# A minibinder against a DUF3828 protein

The target was a DUF3828 domain-containing protein from Rhodospirillales. Its site consisted mostly of loops, which mixed acidic, polar and hydrophobic residues.

Target sequence: MMLTNTLRAVLLAAGLALAACTAPAPGGFDSPQALLDDIYGQYADQPAGSGIDLAAPGIVARYFTPETAALIEADTARAKAANDVPVLDGDPFVGSQDWQITDLDKAVAKSAEPDKTMAIVKFMNYGQPAEVKLHLALSTKGWQIADIDWGYDTLTKILQE

Starting binder: MPERFSYYLYFKRKLKEAETEEALDALIEELDEVAAERRRPRRKEIQAAFRRVLIRQFREKMA

A model of the two together, with the target as the first chain:
Amino acid sequence: MMLTNTLRAVLLAAGLALAACTAPAPGGFDSPQALLDDIYGQYADQPAGSGIDLAAPGIVARYFTPETAALIEADTARAKAANDVPVLDGDPFVGSQDWQITDLDKAVAKSAEPDKTMAIVKFMNYGQPAEVKLHLALSTKGWQIADIDWGYDTLTKILQE
Amino acid sequence: MPERFSYYLYFKRKLKEAETEEALDALIEELDEVAAERRRPRRKEIQAAFRRVLIRQFREKMA
């Protein structure tokens, strides 16, 4: 009796059907480190220009606090409606329009406040040293970015000018 | 020299101040210089769109 082929085909079809019906839920980040690891794992030692696509649905709301997400989305909507270029005209996570990221180091600072902290991210961008500071906050969606400080300016400052 | 990505506020302020075609031409030349580096393909793409926007908005302002 050849039980194996028929039984395997039925089990594989059932397994595939269950996997296809299960969509991954958008995950919050349980810690500042989990947030940093998710973000900067998409940049460190990846091909030039690799990273997060902020234009993809739900992505701004995934990474940014509700207030900062609203600023980003308002800039996008204004630029589209006016046939203009957005104020945020580069990647905020690395502070650049064009990048190739190497030698990335990231650390979460100690904080006296349980729902806020800062992260310091240092890297080489096309061989030039760069640093960004992320202001992180715990929201109802988990840990998110409230602001990014590039040294010469910040994300929320450019979006509120 | 630190990398900068948001030139929007700088060029828009300069556009508000430009009142002659010569001032616009100087501003466009400055924008083109920002985009000239070989390893900046996204900056060149953004600059091309921004160049068209700056010229259009200048003409609308002066109309």

All structures and binding effects described here were predicted by computer, and none was measured. The binder had 63 residues, so every higher residue number belongs to the target. Lower numbers are the binder's unless stated otherwise. Each variant was made from the baseline, the best design up to that point.

## The first helix and the binder's loops

The first variant combined Arg4Ala, Ser6Ala and Arg39Tyr. Arg4 had rested against Tyr152 and Arg39 against Tyr126, while Ser6 had hydrogen-bonded to the Val87 backbone. The set was predicted to reduce affinity. No reliable bound structure emerged, leaving the cause uncertain.

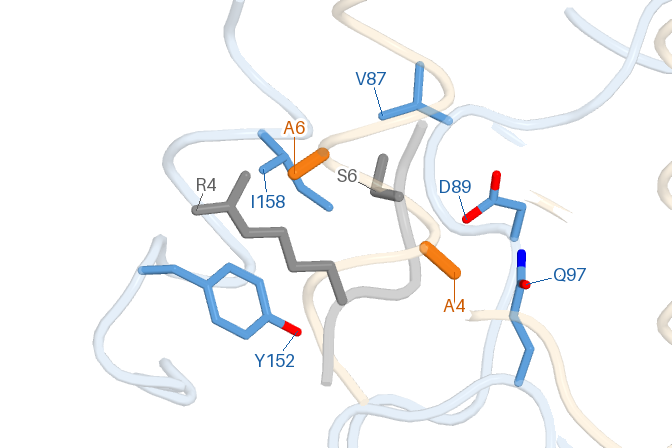
Ser6Ala and Arg4Ala are overlaid on the earlier pose near Val87 and Tyr152, with old side chains gray, new ones orange and target residues blue. Here and below, any dashes link polar atoms that lie close in one sampled model; the text follows the consensus of the predictions, so the two can differ.

Tyr8Val, Arg42Val and Val53Arg came next. Tyr8 had hydrogen-bonded to Arg78 and Asp84, Arg42 had met Gln97 and Asp98, and Val53 had touched Asp84. With these edits, computed binding went down, and the complex was too uncertain to interpret.

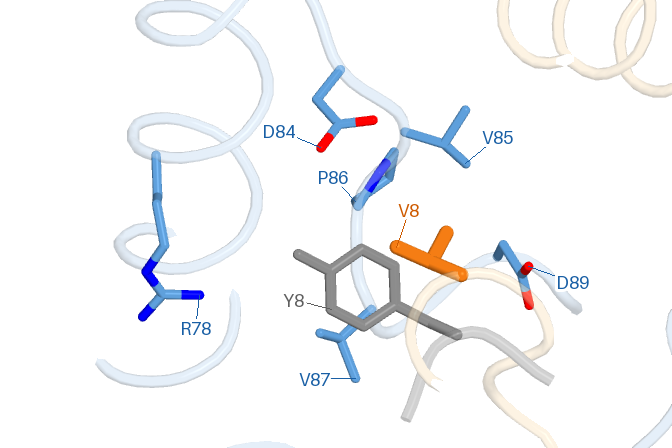
Tyr8Val is shown with the target's Arg78, Asp84 and Val85.

Tyr8Thr, Lys12Arg and Phe50Leu changed the same tyrosine, a lysine paired with Asp84 and a ring lying against Val85. They strengthened predicted binding and entered the baseline. Thr8 hydrogen-bonded to Asp89 and the Pro86 backbone, and the Tyr7 backbone also engaged Asp89. Arg12 and Leu50 kept their predecessors' partners. A small hydroxyl side chain may have let the helix settle against the target loop, though no edit was isolated.

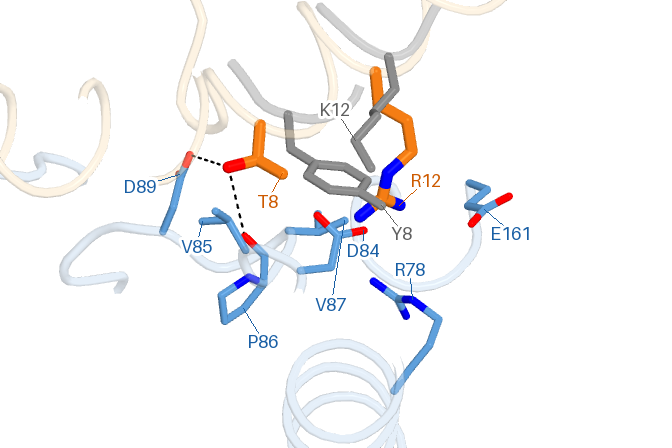
Tyr8Thr and Lys12Arg are shown with the target's Asp84, Pro86 and Asp89.

Glu3Ile, Arg39Ala and Arg40Glu followed. Glu3 had grazed Tyr152, Arg39 had brushed Asp98 and Tyr126, and Arg40 had leaned on Asp98. This binder roughly matched the baseline in the predictions and was not kept. Ile3 and Ala39 made no lasting contact, and Glu40 sat beside the like-charged Asp98, suggesting that the old side chains had contributed little.

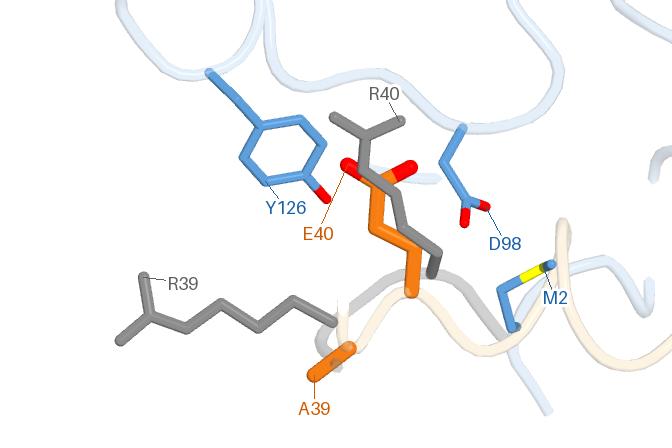
Arg40Glu and Arg39Ala are shown with the target's Asp98 and Tyr126.

Thr8Arg, Arg40Met and Val53Lys replaced the threonine bonded to Pro86 and Asp89, along with neighbours of Asp98 and Asp84. The computed verdict was a large loss of affinity. No dependable pose was found, but arginine may have been too long for the threonine's niche.

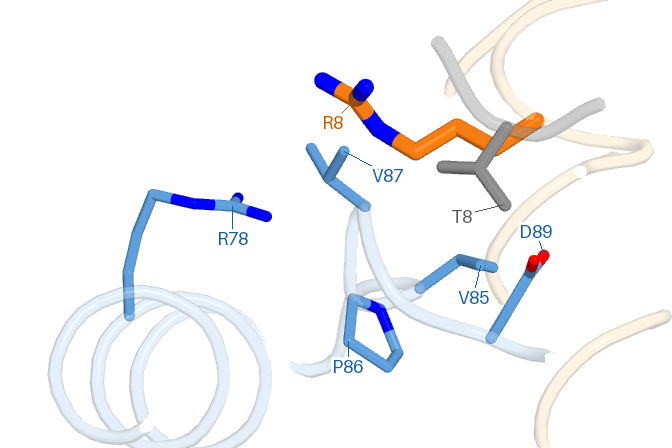
Thr8Arg is shown with the target's Pro86, Val87 and Asp89.

Arg4Trp, Ser6Lys and Arg40Tyr altered residues that had, respectively, grazed Tyr152, bonded to Val87 and touched Asp98. Modelled binding fell. Trp4 lay along Gly95 to Gln97, Lys6 met Tyr152, and Tyr40 met Asp98 and Tyr126. Hydrogen bonds from positions 6, 7 and 8 were lost, which probably outweighed the new packing.

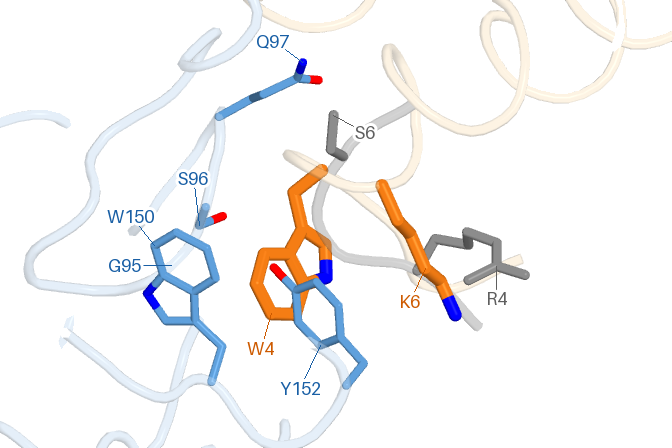
Arg4Trp and Ser6Lys are shown near the target's Ser96 and Tyr152, with the old binder overlaid on the new pose.

## The two helices along the target loop

Leu9Phe, Ile46Arg and Ala49Leu enlarged three side chains. Leu9 had touched Val87 and Ile158, Ile46 had met Asp89 and Gln97, and Ala49 had skimmed Val85. The edits greatly weakened predicted binding. Phe9 and Leu49 packed against the target, but Arg46 made only glancing contacts, and backbone bonds to Asp89 and Asp98 disappeared. The added bulk may have unseated the binder.

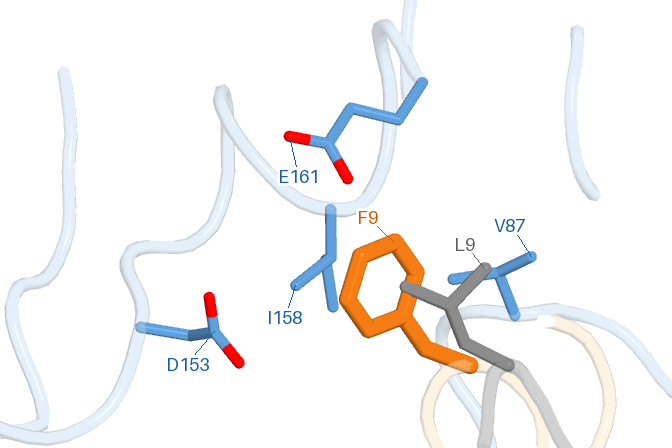
Leu9Phe is shown with the target's Val87, Ile158 and Glu161.

Arg12Ala, made alone, removed a side chain that had formed a salt bridge with Asp84 near Arg78. This binder fell far short of the baseline in the predictions and had no credible pose. The charge pair probably anchored the first helix.

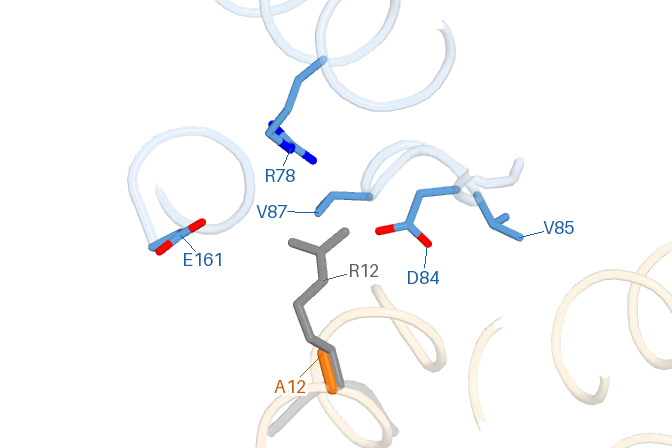
Arg12Ala is overlaid on the earlier pose near the target's Arg78 and Asp84.

Arg4Gly, Arg12Lys and Arg43Ser replaced three arginines. The first had grazed Tyr152, the second had paired with Asp84, and the third had bonded to Gln97 and, through its backbone, Asp98. The set was computed to be strongly affinity-enhancing and became the baseline. Lys12 kept the salt bridge, Ser43 hydrogen-bonded to both Gln97 and Asp98, and beside Gly4 the Phe5 backbone reached Asp153. A short polar side chain and a more flexible loop may both have helped.

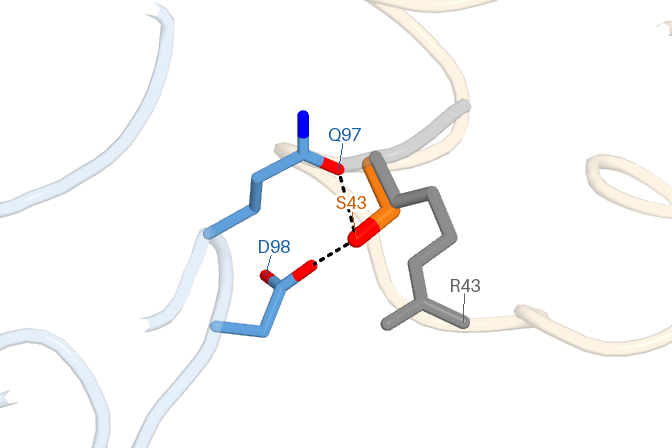
Arg43Ser is shown with the target's Gln97 and Asp98.

Thr8Arg was then combined with Arg51Phe and Arg56Ser. Thr8 had held Pro86 and Asp89, Arg51 had lacked a steady partner, and Arg56 had bonded to the backbones of Ala82 and Asn83. Predicted binding dropped sharply. Lost hydrogen bonds were a plausible cause, but no trustworthy structure was available to show it.

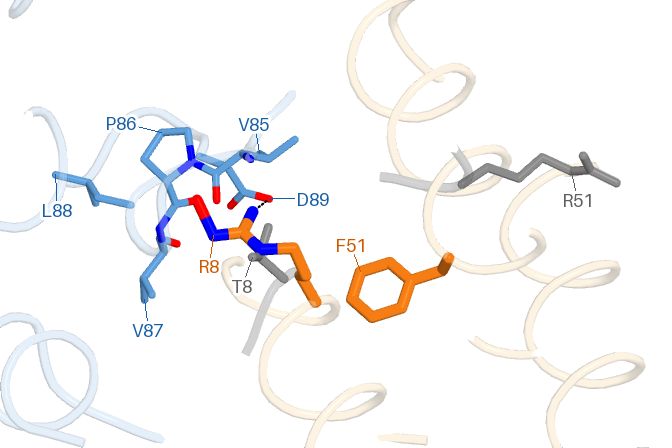
Thr8Arg and Arg51Phe are shown with the target's loop from Val85 to Asp89.

Leu50Val shortened a side chain resting on Val85. It greatly weakened modelled binding. Val50 still touched Val85, but Thr8 lost its packing against Val87 and Gln47 its bond to Gln97. Leucine's reach or greater helix preference may have mattered, although the contacts hardly explained so large an effect.

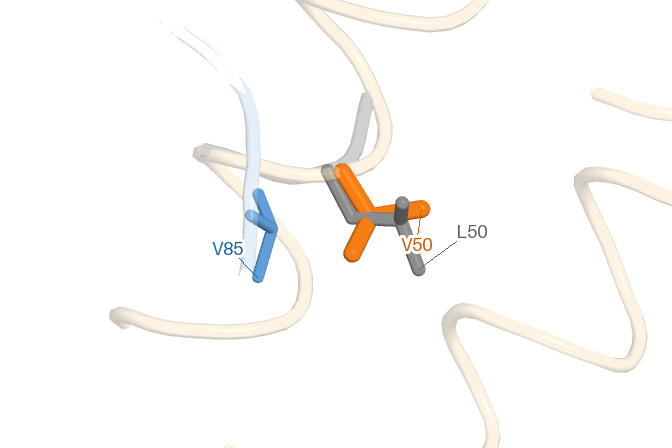
Leu50Val is shown with the target's Val85.

## The surfaces around Asp98 and Asp89

Arg40Thr replaced a residue lying against Asp98 and Tyr126. The resulting binder was predicted to outbind the baseline and took its place. Thr40 hydrogen-bonded to Asp98 through both backbone and side chain, and Arg38 gained a bond to Gln97. These close bonds apparently suited the aspartate better than a nearby positive charge.

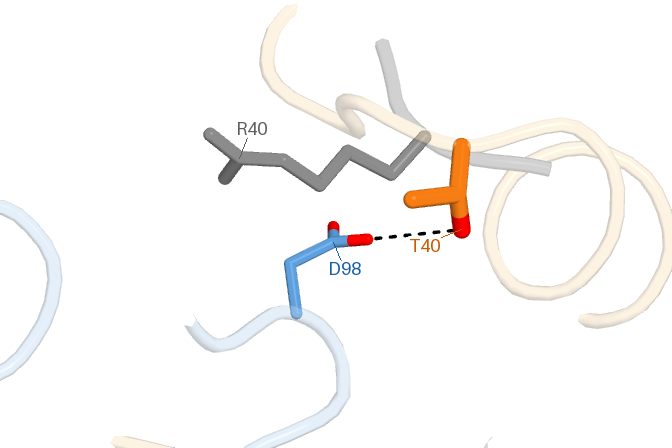
Arg40Thr is shown at the target's Asp98, with the old binder overlaid on the new pose.

Thr8Ile removed the hydroxyl that had bonded to Pro86 and Asp89. The edit was computed to be affinity-reducing. Ile8 still touched Val85 and Val87 and kept the backbone bond to Asp89, but both side-chain bonds vanished. Because both residues are beta-branched, the hydroxyl was the likely advantage, perhaps along with smaller size.

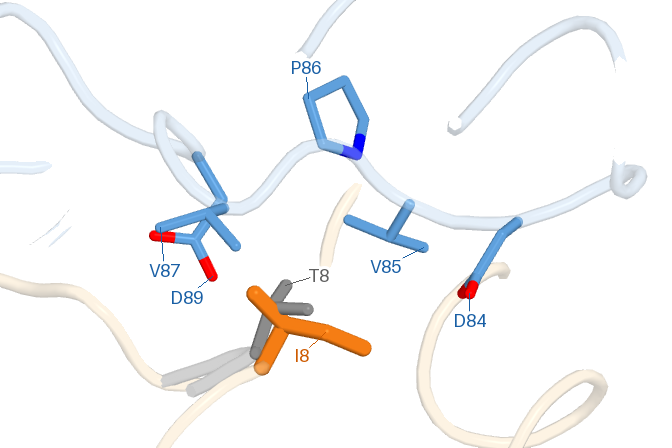
Thr8Ile is shown with the target's Val85, Pro86 and Asp89.

Phe5His, Thr8Arg and Arg38Gln came together. Phe5 had nestled among residues including Leu88, Pro92, Trp150 and Ile158, while Thr8 had bonded to Pro86 and Asp89, and Arg38 to Gln97. Predicted binding fell steeply. His5 retained only Gly95 and Trp150, Arg8 traded the hydroxyl's bonds for links to Asp84 and Val85, and Gln38 scarcely reached the target. Poorer filling of the hydrophobic pocket probably contributed.

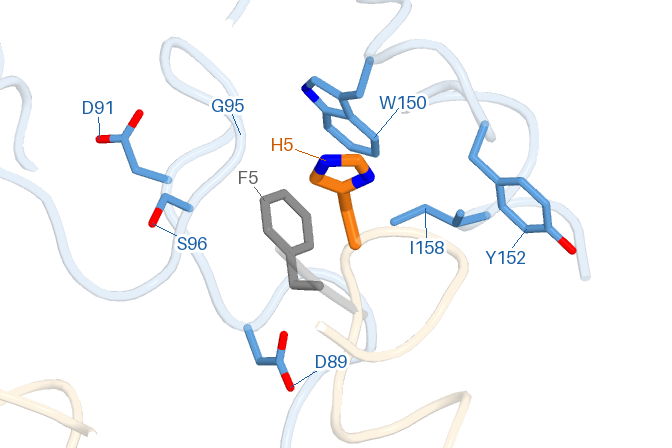
Phe5His is shown with the target's Gly95, Trp150 and Ile158.

Tyr7Gln, Arg13Pro and Arg56Glu changed a ring against Gln97, a salt-bridge partner of Glu161 and a hydrogen-bond donor to Ala82 and Asn83. They weakened computed binding. Gln7 kept only the backbone bond to Asp89, Pro13 had no stable partner, and Glu56 merely brushed Asn83. Besides these losses, proline may have disturbed the helix.

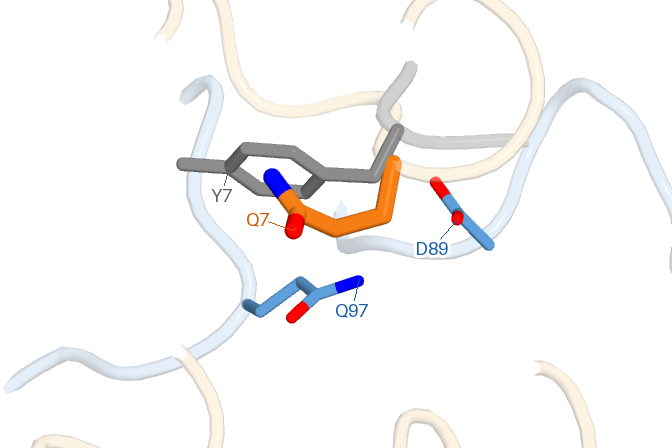
Tyr7Gln is shown with the target's Asp89 and Gln97.

Glu3Ile, Arg38Glu and Arg42Glu altered a neighbour of Tyr152, a donor to Gln97 and an arginine by then without steady contact. This binder was predicted to underperform the baseline by a wide margin. Ile3 and Glu42 found no lasting partners, Glu38 lay near Asp98, and Thr40 lost its side-chain bond to that aspartate. Charge repulsion was a likely cause.

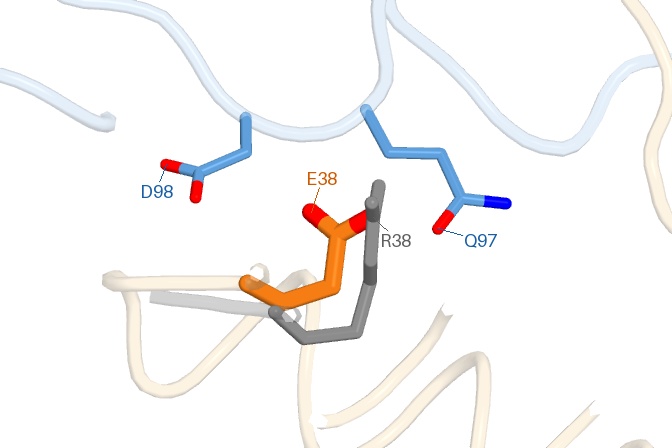
Arg38Glu is shown with the target's Gln97 and Asp98.

## The whole interface

The best design carried Arg4Gly, Tyr8Thr, Arg40Thr, Arg43Ser and Phe50Leu, with position 12 back at lysine. Its complex was modelled with confidence, and its predicted binding far exceeded that of the start.

Final binder: MPEGFSYTLYFKRKLKEAETEEALDALIEELDEVAAERRTPRSKEIQAALRRVLIRQFREKMA

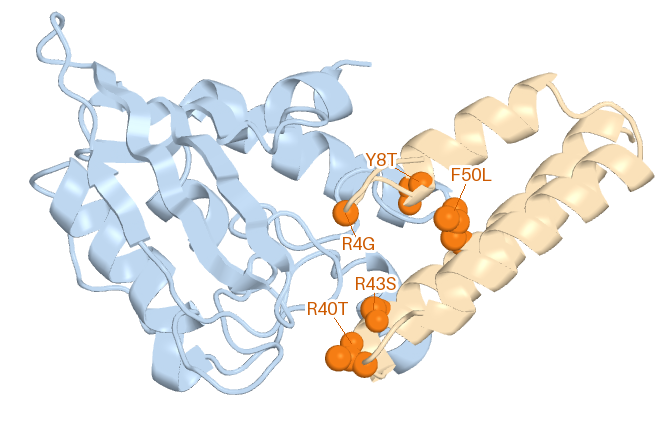
The final complex is shown with the target pale blue, the binder pale orange and side chains that differ from the start as orange spheres.

The predictions favored a binder that met this target's loops with short hydroxyl side chains: Thr8 at Pro86 and Asp89, Thr40 at Asp98 and, on evidence from combined edits, Ser6 at Val87 and Ser43 at Asp98. They also favored a positive residue at position 12 facing Asp84, and leucine over valine at position 50 against Val85. Phe5 appeared to supply the main hydrophobic anchor, with Arg38 and Arg56 as outlying hydrogen-bond donors, though none of these was changed alone.

Isoleucine at position 8 was disfavored, as was every variant with arginine there. Combined edits also argued against added bulk at positions 9, 46 and 49, proline within the first helix, and acidic residues at positions 38 and 42.